The chemical problem at this site, on a cupin type-2 domain-containing protein from Bacteroidota, is one of mixed character. Loops rich in charged and small polar residues run alongside exposed aliphatic and aromatic side chains, so a binder has to cover greasy patches without stranding the polar groups between them. The binder here is a nanobody, and both chains are numbered sequentially, without an antibody numbering scheme. Nothing has been tested at the bench: the structures and all effects on binding are a model's predictions.

Target sequence: MENKPLDNVFDAPGWDKIKEYYETLIEKPGFRIEKIMSSGHTSPAEGWYDQNENETVILLKGHAVIEFEKDRRVEMKTGDVLTIYAHELHKVVFTSVDPECVWVAVFWN

Starting nanobody: QVQLVESGGGSVQAGGSLRLSCAASGYTISTYLVAWFRQAPGKGDERVAVITARGVSTNYADSVKGRFTISQDNAKNTVYLQMNSLKPEDTALYYCASYIELKRGEGEVNWGQGTQVTVSS

Computed backbone of the complex, before any changes:
Amino acid sequence: MENKPLDNVFDAPGWDKIKEYYETLIEKPGFRIEKIMSSGHTSPAEGWYDQNENETVILLKGHAVIEFEKDRRVEMKTGDVLTIYAHELHKVVFTSVDPECVWVAVFWN
Amino acid sequence: QVQLVESGGGSVQAGGSLRLSCAASGYTISTYLVAWFRQAPGKGDERVAVITARGVSTNYADSVKGRFTISQDNAKNTVYLQMNSLKPEDTALYYCASYIELKRGEGEVNWGQGTQVTVSS
């Protein structure tokens, strides 16, 4: 039986924590899965993310706040799952530093 | 044209204090996430303090909590690391970095060259 490699979503060897950590876990036509790590990182103060894909995001560690239009804020704690539909304007306004945030995001159409 | 320069390092006896400066030119540092790192001999880099954009949050590594304070002076375009109750294990090259996200997954990073801190018994 061939050795099956394992990754661990909580591992980021060599991450300097100045940038968010991004890793594509799988990418296929019509979807991809990314692992993301944040530690105090937030979206730019001006502007919004406006993306073509739907995004279902799972917060596996940490605490974060996502803002939508009209000052709607969603507080996410560890274990929370949020779906952001295509072209739904949003931005990240808070990520915890300690513990850091660990996210798994599924982008789909 | 863009620079980030540390100063304030030096030698001090255990229990003493130092204040490091991280001065930016060519950009406005207060809109960036800024972190202080240290590299001790035989050890990997450690992020010891962070101040998030516009000073919203600060945080510290466990090894320095209660002893180190990060702050910013926007008029001088400078971030400080106040280091109190210094210990020999705080001996390291200290350097700062700034980060701003431009769009998802893309950002600008500026690194300083570092300032040496030596703490003697």

In the starting complex, the binder's framework residues Phe37 and Trp111 gather around target Ile18, together with Ala97, Tyr99 and Val109 of CDR3. Framework Arg47 hydrogen-bonds to target Ser39 and the backbone of Lys17. The binder's CDR1 rests against target Gly40 and His41, CDR2 reaches target Val97, and Arg104 in CDR3 forms salt bridges with target Glu34 and Glu55. This design is the current lead until a variant improves on it.

The first step is Glu101Pro in CDR3, and the variant's predicted affinity for the target increases. The glutamate hydrogen-bonds to target Tyr49 and touches Pro44, but it also sits near the negative charge of Glu20. Proline gives up the hydrogen bond and nestles against target Ser43 and Pro44. Further along the loop, binder Arg104 gains contact with target Tyr22, and the backbone of binder Gly107 bonds to target Lys19. Relief of charge repulsion and a stiffer loop may both contribute. This variant becomes the current lead.

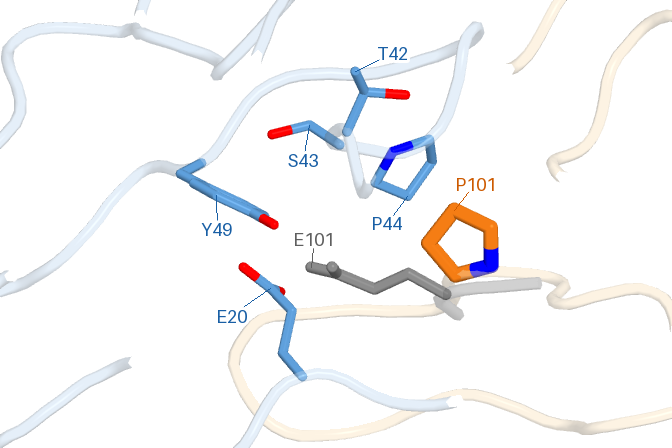
Glu101Pro, with the old side chain in gray, the new one in orange, and target residues including Glu20, Ser43, Pro44 and Tyr49 in blue. Only one of the repeated predictions is pictured each time, with dashes for its possible hydrogen bonds; the text follows the consensus of the predictions, so the two can differ.

The next step combines Tyr99Thr+Pro101Asn+Gly105Glu, and computed affinity is sharply reduced. In the lead, these CDR3 positions supply an aromatic ring against target Ile18, Lys19 and His41, the proline contact with Ser43 and Pro44, and a backbone hydrogen bond to Tyr22. The variant cannot be placed reliably on the target, so there are no new contacts to interpret, and the loss cannot be assigned to any one replacement.

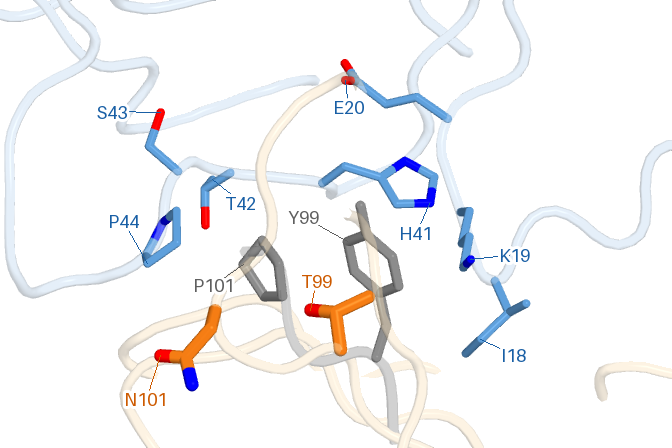
Tyr99Thr and Pro101Asn near target Ile18, Lys19, His41, Ser43 and Pro44.

The Ala53Lys variant, modelled in complex with the target, is seemingly a weaker binder. The alanine, in CDR2, has no lasting contact with the target, whereas lysine reaches target Thr42, lies against it and forms a hydrogen bond. The added contact does not explain the decline, though restraining a long, well-solvated side chain may cost more than the bond returns.

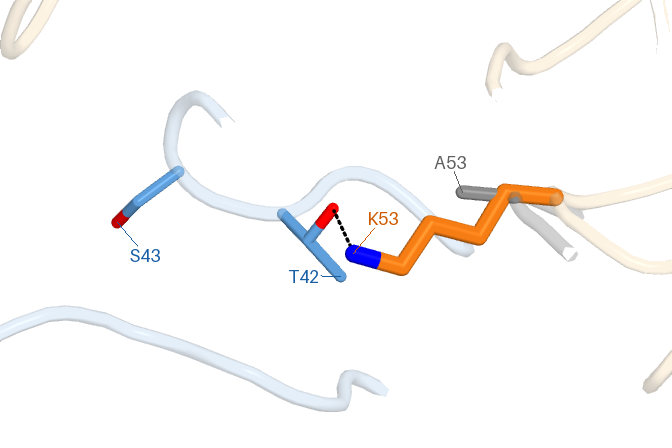
Ala53Lys beside target Thr42 and Ser43.

With Ala53Asn+Pro101Asn+Arg104Trp, expected affinity decreases greatly. Again no trustworthy arrangement of the complex emerges. The variant gives up the proline as well as an arginine that pairs with target Glu34 and Glu55 and lies along Tyr22, Tyr49 and Phe107. Tryptophan cannot supply that charge, but it is not tested alone. Both variants that have lost their placement contain Asn101, which casts suspicion on it without isolating it.

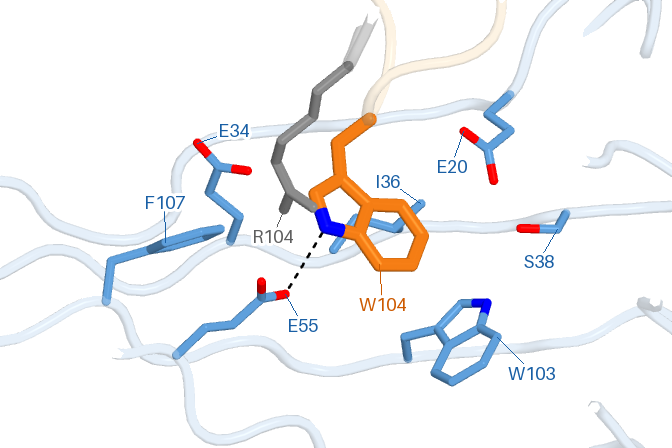
Arg104Trp among target residues including Glu34, Ile36, Glu55 and Phe107.

After Ser57Gln in CDR2, predicted affinity improves. Serine only grazes target Phe94 and Val97. The longer glutamine lies across Phe94, Ser96 and Val97 and hydrogen-bonds to the backbone of Thr95 and Val97. An amide can both donate and accept hydrogen bonds, which probably suits this stretch of exposed main chain. Gln57 joins Pro101 in the current lead.

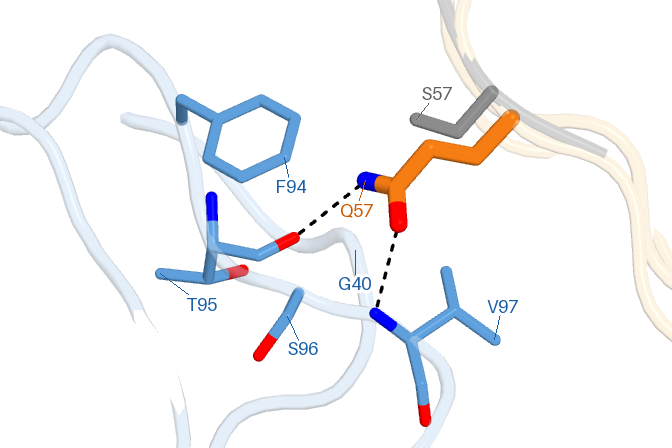
Ser57Gln against target Phe94, Thr95, Ser96 and Val97.

Modelled on the target, the Gln57Arg variant appears to be a much weaker binder. Arginine keeps the contact with target Phe94 but loses Ser96, Val97 and the backbone hydrogen bonds. Its guanidinium group can only donate, and it sits at the end of a longer chain. The advantage over serine therefore seems to come from glutamine's particular reach and bonding pattern, more than from size.

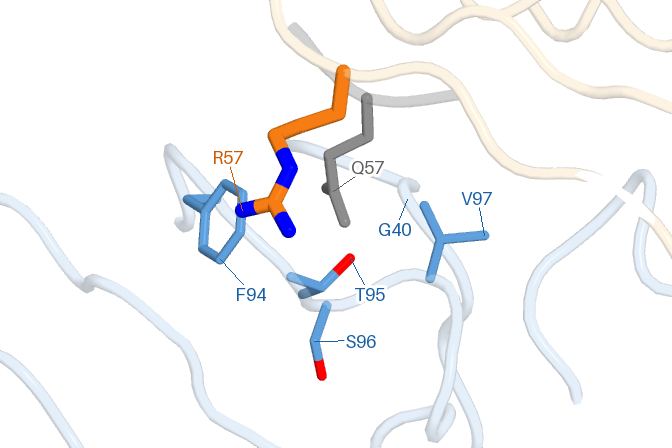
Gln57Arg beside the target segment from Phe94 to Val97.

The following step is Thr31Asp+Ala53Lys+Leu102Lys, one replacement in each CDR, and computed affinity increases. Binder position 31 stays clear of the target with either side chain. Lys53 now only brushes target Ala45, and Lys102 skims Pro44 and Tyr49 where leucine skimmed Pro44 alone. Meanwhile binder Thr52 loses contact with target Gly40, and binder Arg104 with target Tyr49. These contacts do not account for the gain. Lys53 was unfavorable alone in an earlier lead, so either its partners outweigh it or its effect depends on context. All three replacements pass into the current lead.

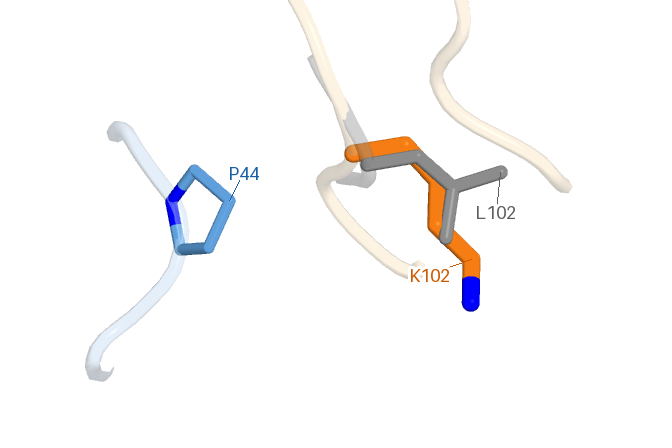
Leu102Lys next to target Pro44.

Predicted affinity after Leu33Arg in CDR1 is reduced. Leucine rests on target Gly40. Arginine covers Gly40 and His41 and hydrogen-bonds to the backbone of Lys17, Ile18 and Ser39. However, binder Arg47 loses its own bonds to target Lys17 and Ser39, and binder Gly105 loses its bond to target Tyr22. The new arginine seems to compete for partners that the framework already serves, while bringing more positive charge near target Lys17.

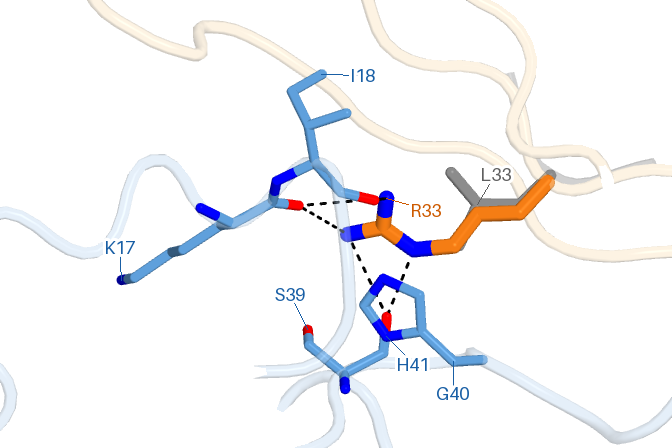
Leu33Arg with target Lys17, Ile18, Ser39, Gly40 and His41.

The Tyr99His variant is seemingly a weaker binder in the modelled complex. In the current lead, this CDR3 tyrosine lies against target Lys19 and His41. Histidine touches Ile18 and Lys19 but no longer His41, and the backbone bond from binder Gly107 to target Lys19 disappears. Binder Thr52 regains target Gly40, evidently without making up the difference. The smaller ring may be too short to span the tyrosine's site.

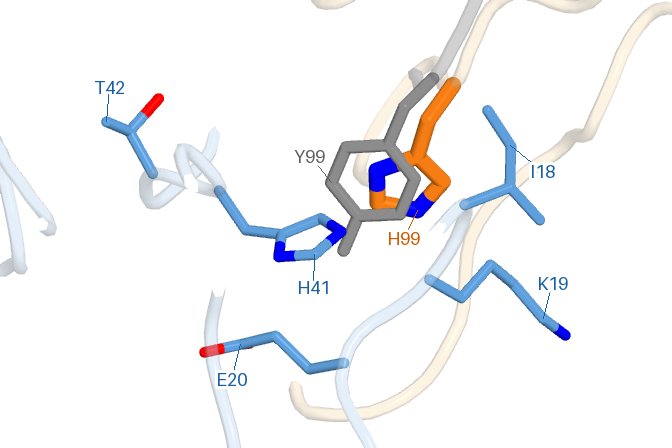
Tyr99His near target Ile18, Lys19 and His41.

For Arg104Tyr, expected affinity decreases. The arginine lies against target Tyr22 and Phe107 and forms a salt bridge with Glu34, despite the nearby positive charge of Arg32. Tyrosine gives up these interactions and instead hydrogen-bonds to the backbone of target Asp50. Binder Glu106 gains a salt bridge with target Lys19, but the bond from binder Gly105 to target Tyr22 is lost. An acid flanked by aromatic rings plausibly suits arginine, which can pair with the first and lie flat against the others.

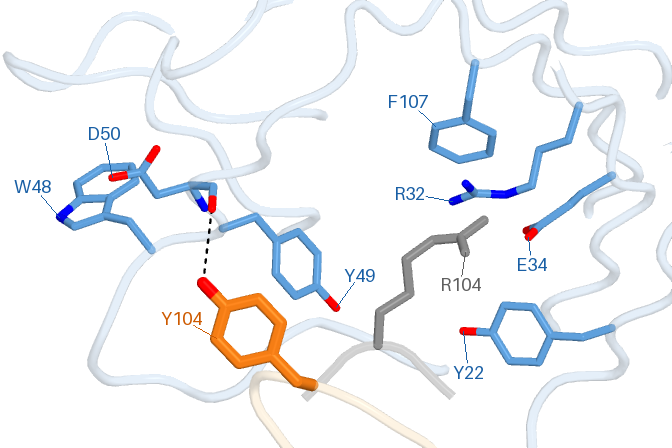
Arg104Tyr amid target Tyr22, Arg32, Glu34, Asp50 and Phe107.

After Tyr99His+Arg104Val+Val109Ile, computed affinity is greatly reduced. His99 touches target Ile18 and Lys19 and bonds to the Ile18 backbone, again missing His41. Val104 contacts target Tyr22 and Tyr49 but loses Phe107 and cannot pair with Glu34. Ile109 covers target Ile18 and Lys19 just as valine does. The drop exceeds that for Tyr99His alone, and the missing salt bridge is a reasonable suspect, although the replacements at 104 and 109 are not separated.

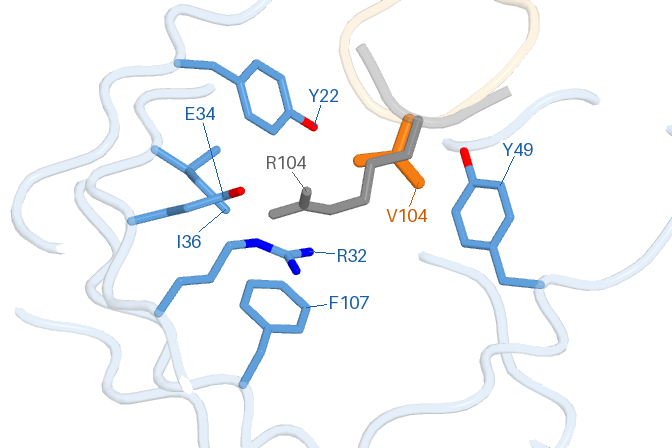
Arg104Val with target Tyr22, Glu34, Tyr49 and Phe107.

The Gln57Ser+Pro101Glu+Lys102Leu variant, which restores three starting residues, is modelled as a far weaker binder. Ser57 loses the bonds to the backbone of target Thr95 and Val97. Glu101 recovers its hydrogen bond to target Tyr49 but again lies near Glu20, and binder Gly107 lets go of target Lys19. Leu102 only grazes target Pro44. Contacts gained elsewhere, including a bond from binder Lys53 to target Thr42, do not compensate. The result agrees with the earlier single replacements at 57 and 101 but says little about 102.

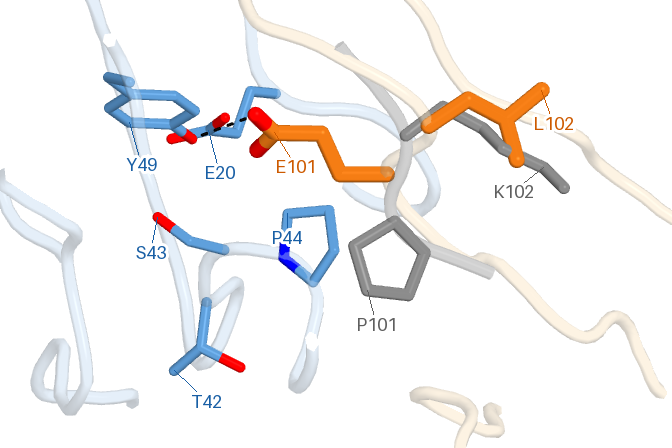
Pro101Glu and Lys102Leu near target Glu20, Ser43, Pro44 and Tyr49.

With Tyr99Thr on its own, predicted affinity decreases steeply. Threonine hydrogen-bonds to the backbone of target Ile18 but abandons the ring's contacts with Lys19 and His41, and binder Gly105 loses its bond to target Tyr22. A short, branched side chain probably leaves this space underfilled. The replacement could also have contributed much of the loss in the earlier combination that contained it.

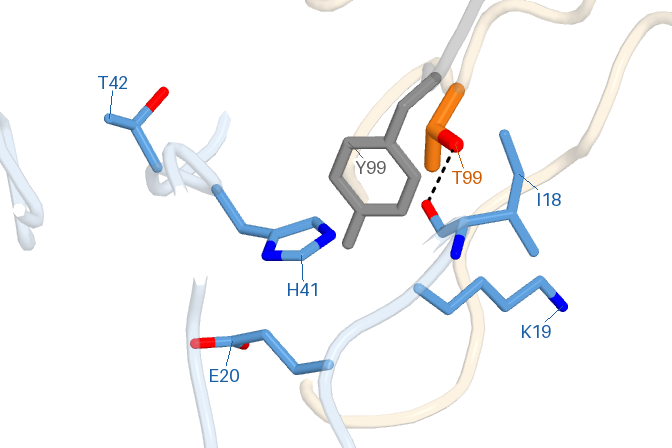
Tyr99Thr beside target Ile18, Lys19 and His41.

Computed affinity after Val56Ile in CDR2 is essentially unchanged. Both side chains make only glancing contact with target Phe94, so the extra carbon appears to find nothing more to cover. The current lead keeps its valine.

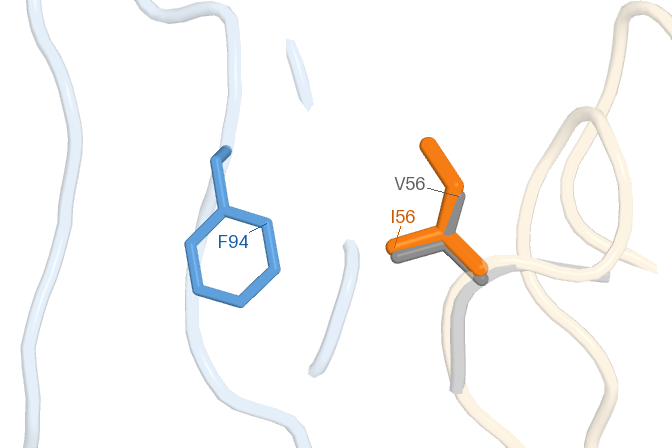
Val56Ile next to target Phe94.

The Tyr99Phe variant, in the modelled complex, looks like a weaker binder. Phenylalanine retains target Lys19 and His41 and adds Ile18, while binder Thr52 and Arg104 regain target Gly40 and Tyr49, respectively. The contacts alone do not explain the decline. Since only the hydroxyl is removed, its polarity or its effect on ring position presumably matters, although no hydrogen bond from it to the target is seen.

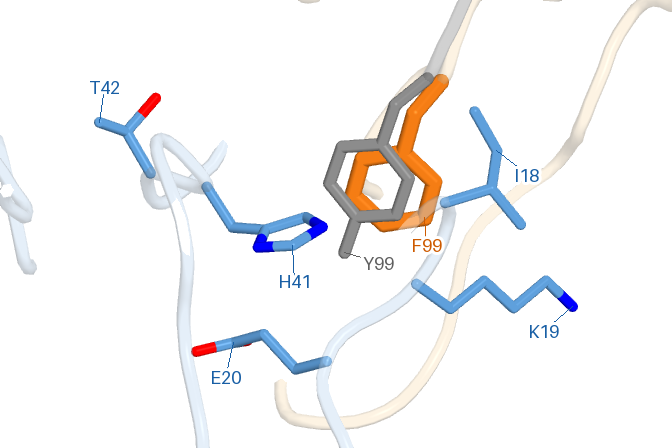
Tyr99Phe with target Ile18, Lys19, Glu20 and His41.

The Tyr99Leu variant's expected affinity decreases. Leucine sits against target Ile18 and Lys19 but falls short of His41. Gains elsewhere, including a hydrogen bond from binder Asn59 to the backbone of target Val97, do not offset the change. Taken with phenylalanine, this suggests that hydrophobic bulk provides only part of what tyrosine offers.

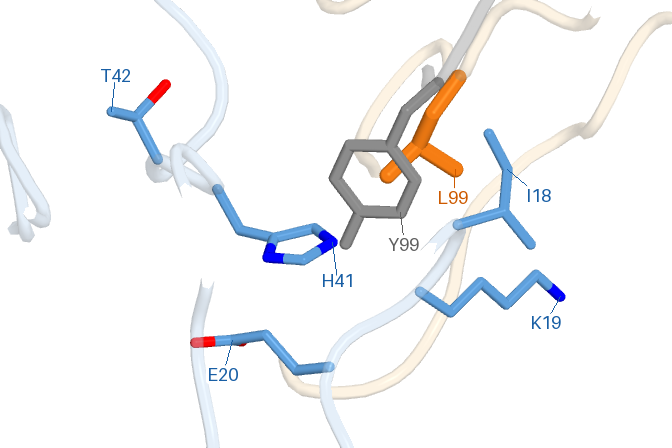
Tyr99Leu near target Ile18, Lys19 and His41.

Predicted affinity after Pro101Ile is reduced. Isoleucine spreads over target Glu20, His41, Thr42 and Pro44, a broader footprint than proline's on Ser43 and Pro44. Yet binder Gly107 loses its bond to target Lys19, and binder Arg47 its bond to target Ser39. Removing the original negative charge is thus unlikely to be proline's whole contribution. The Gly107 bond is absent with both glutamate and isoleucine, suggesting that proline also helps set the shape of CDR3.

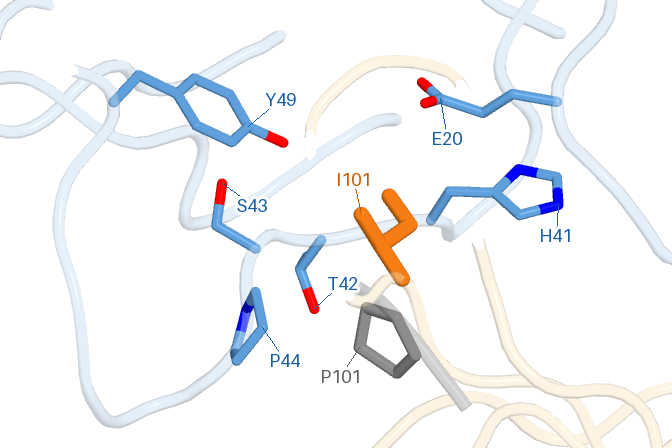
Pro101Ile among target Glu20, His41, Thr42, Ser43 and Pro44.

The Gln57His+Tyr99Glu+Lys103Leu variant is, as modelled, a much weaker binder. His57 keeps only target Phe94 and loses the backbone bonds. Glu99 contacts target Ile18, Lys19 and His41, but puts a carboxylate where the aromatic ring was. Leu103 settles against target Pro44, Gly47, Trp48 and Tyr49, where lysine merely brushed Tyr49, while binder Arg104 loses target Tyr22. The replacements at 57 and 99 both disturb positions already shown to be sensitive, so any benefit from Leu103 could be hidden.

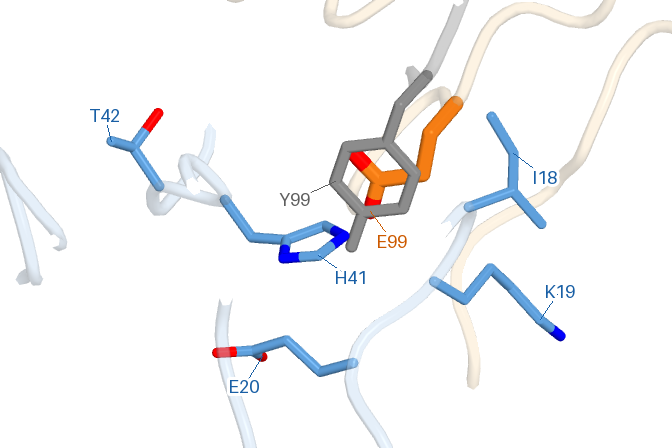
Tyr99Glu beside target Ile18, Lys19, Glu20 and His41.

The best design overall is Thr31Asp+Ala53Lys+Ser57Gln+Glu101Pro+Leu102Lys. It is predicted to bind far better than the starting nanobody, and its interface is modelled with confidence.

Final nanobody: QVQLVESGGGSVQAGGSLRLSCAASGYTISDYLVAWFRQAPGKGDERVAVITKRGVQTNYADSVKGRFTISQDNAKNTVYLQMNSLKPEDTALYYCASYIPKKRGEGEVNWGQGTQVTVSS

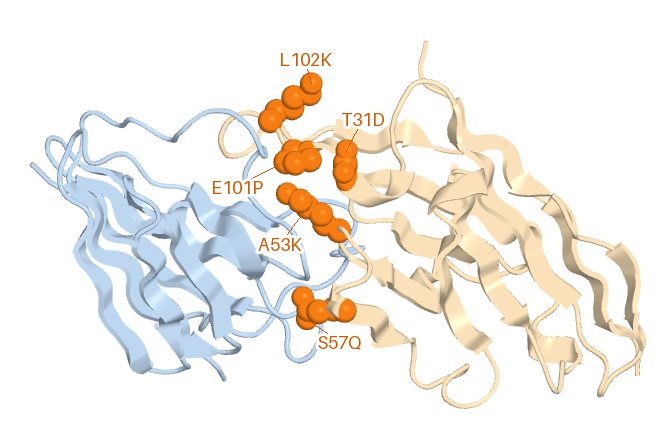
The whole final complex, with the target in pale blue, the binder in pale orange and the side chains that differ from the start as orange spheres.

For this target, the predictions favor a binder with glutamine at 57 to bond with the backbone of target Thr95 and Val97, and tyrosine at 99 to lie against target Lys19 and His41. They favor proline at 101 against target Ser43 and Pro44, and arginine at 104 to meet target Glu34 between Tyr22 and Phe107. Around these, binder Leu33 rests on target Gly40, Arg47 bonds to target Lys17 and Ser39, and the backbones of Gly105 and Gly107 engage target Tyr22 and Lys19. Binder Phe37, Ala97, Val109 and Trp111 form a nonpolar cover for target Ile18, though none is varied alone. Position 56 accepts valine or isoleucine, and Asp31, Lys53 and Lys102 are supported only as a group.

The predictions argue against arginine at binder position 33 or 57, an acid or a bulky aliphatic residue at 101, loss of the positive charge at 104, and every substitute tried for Tyr99, even phenylalanine. They also caution against adding contacts at the expense of hydrogen bonds that the rest of the binder already makes.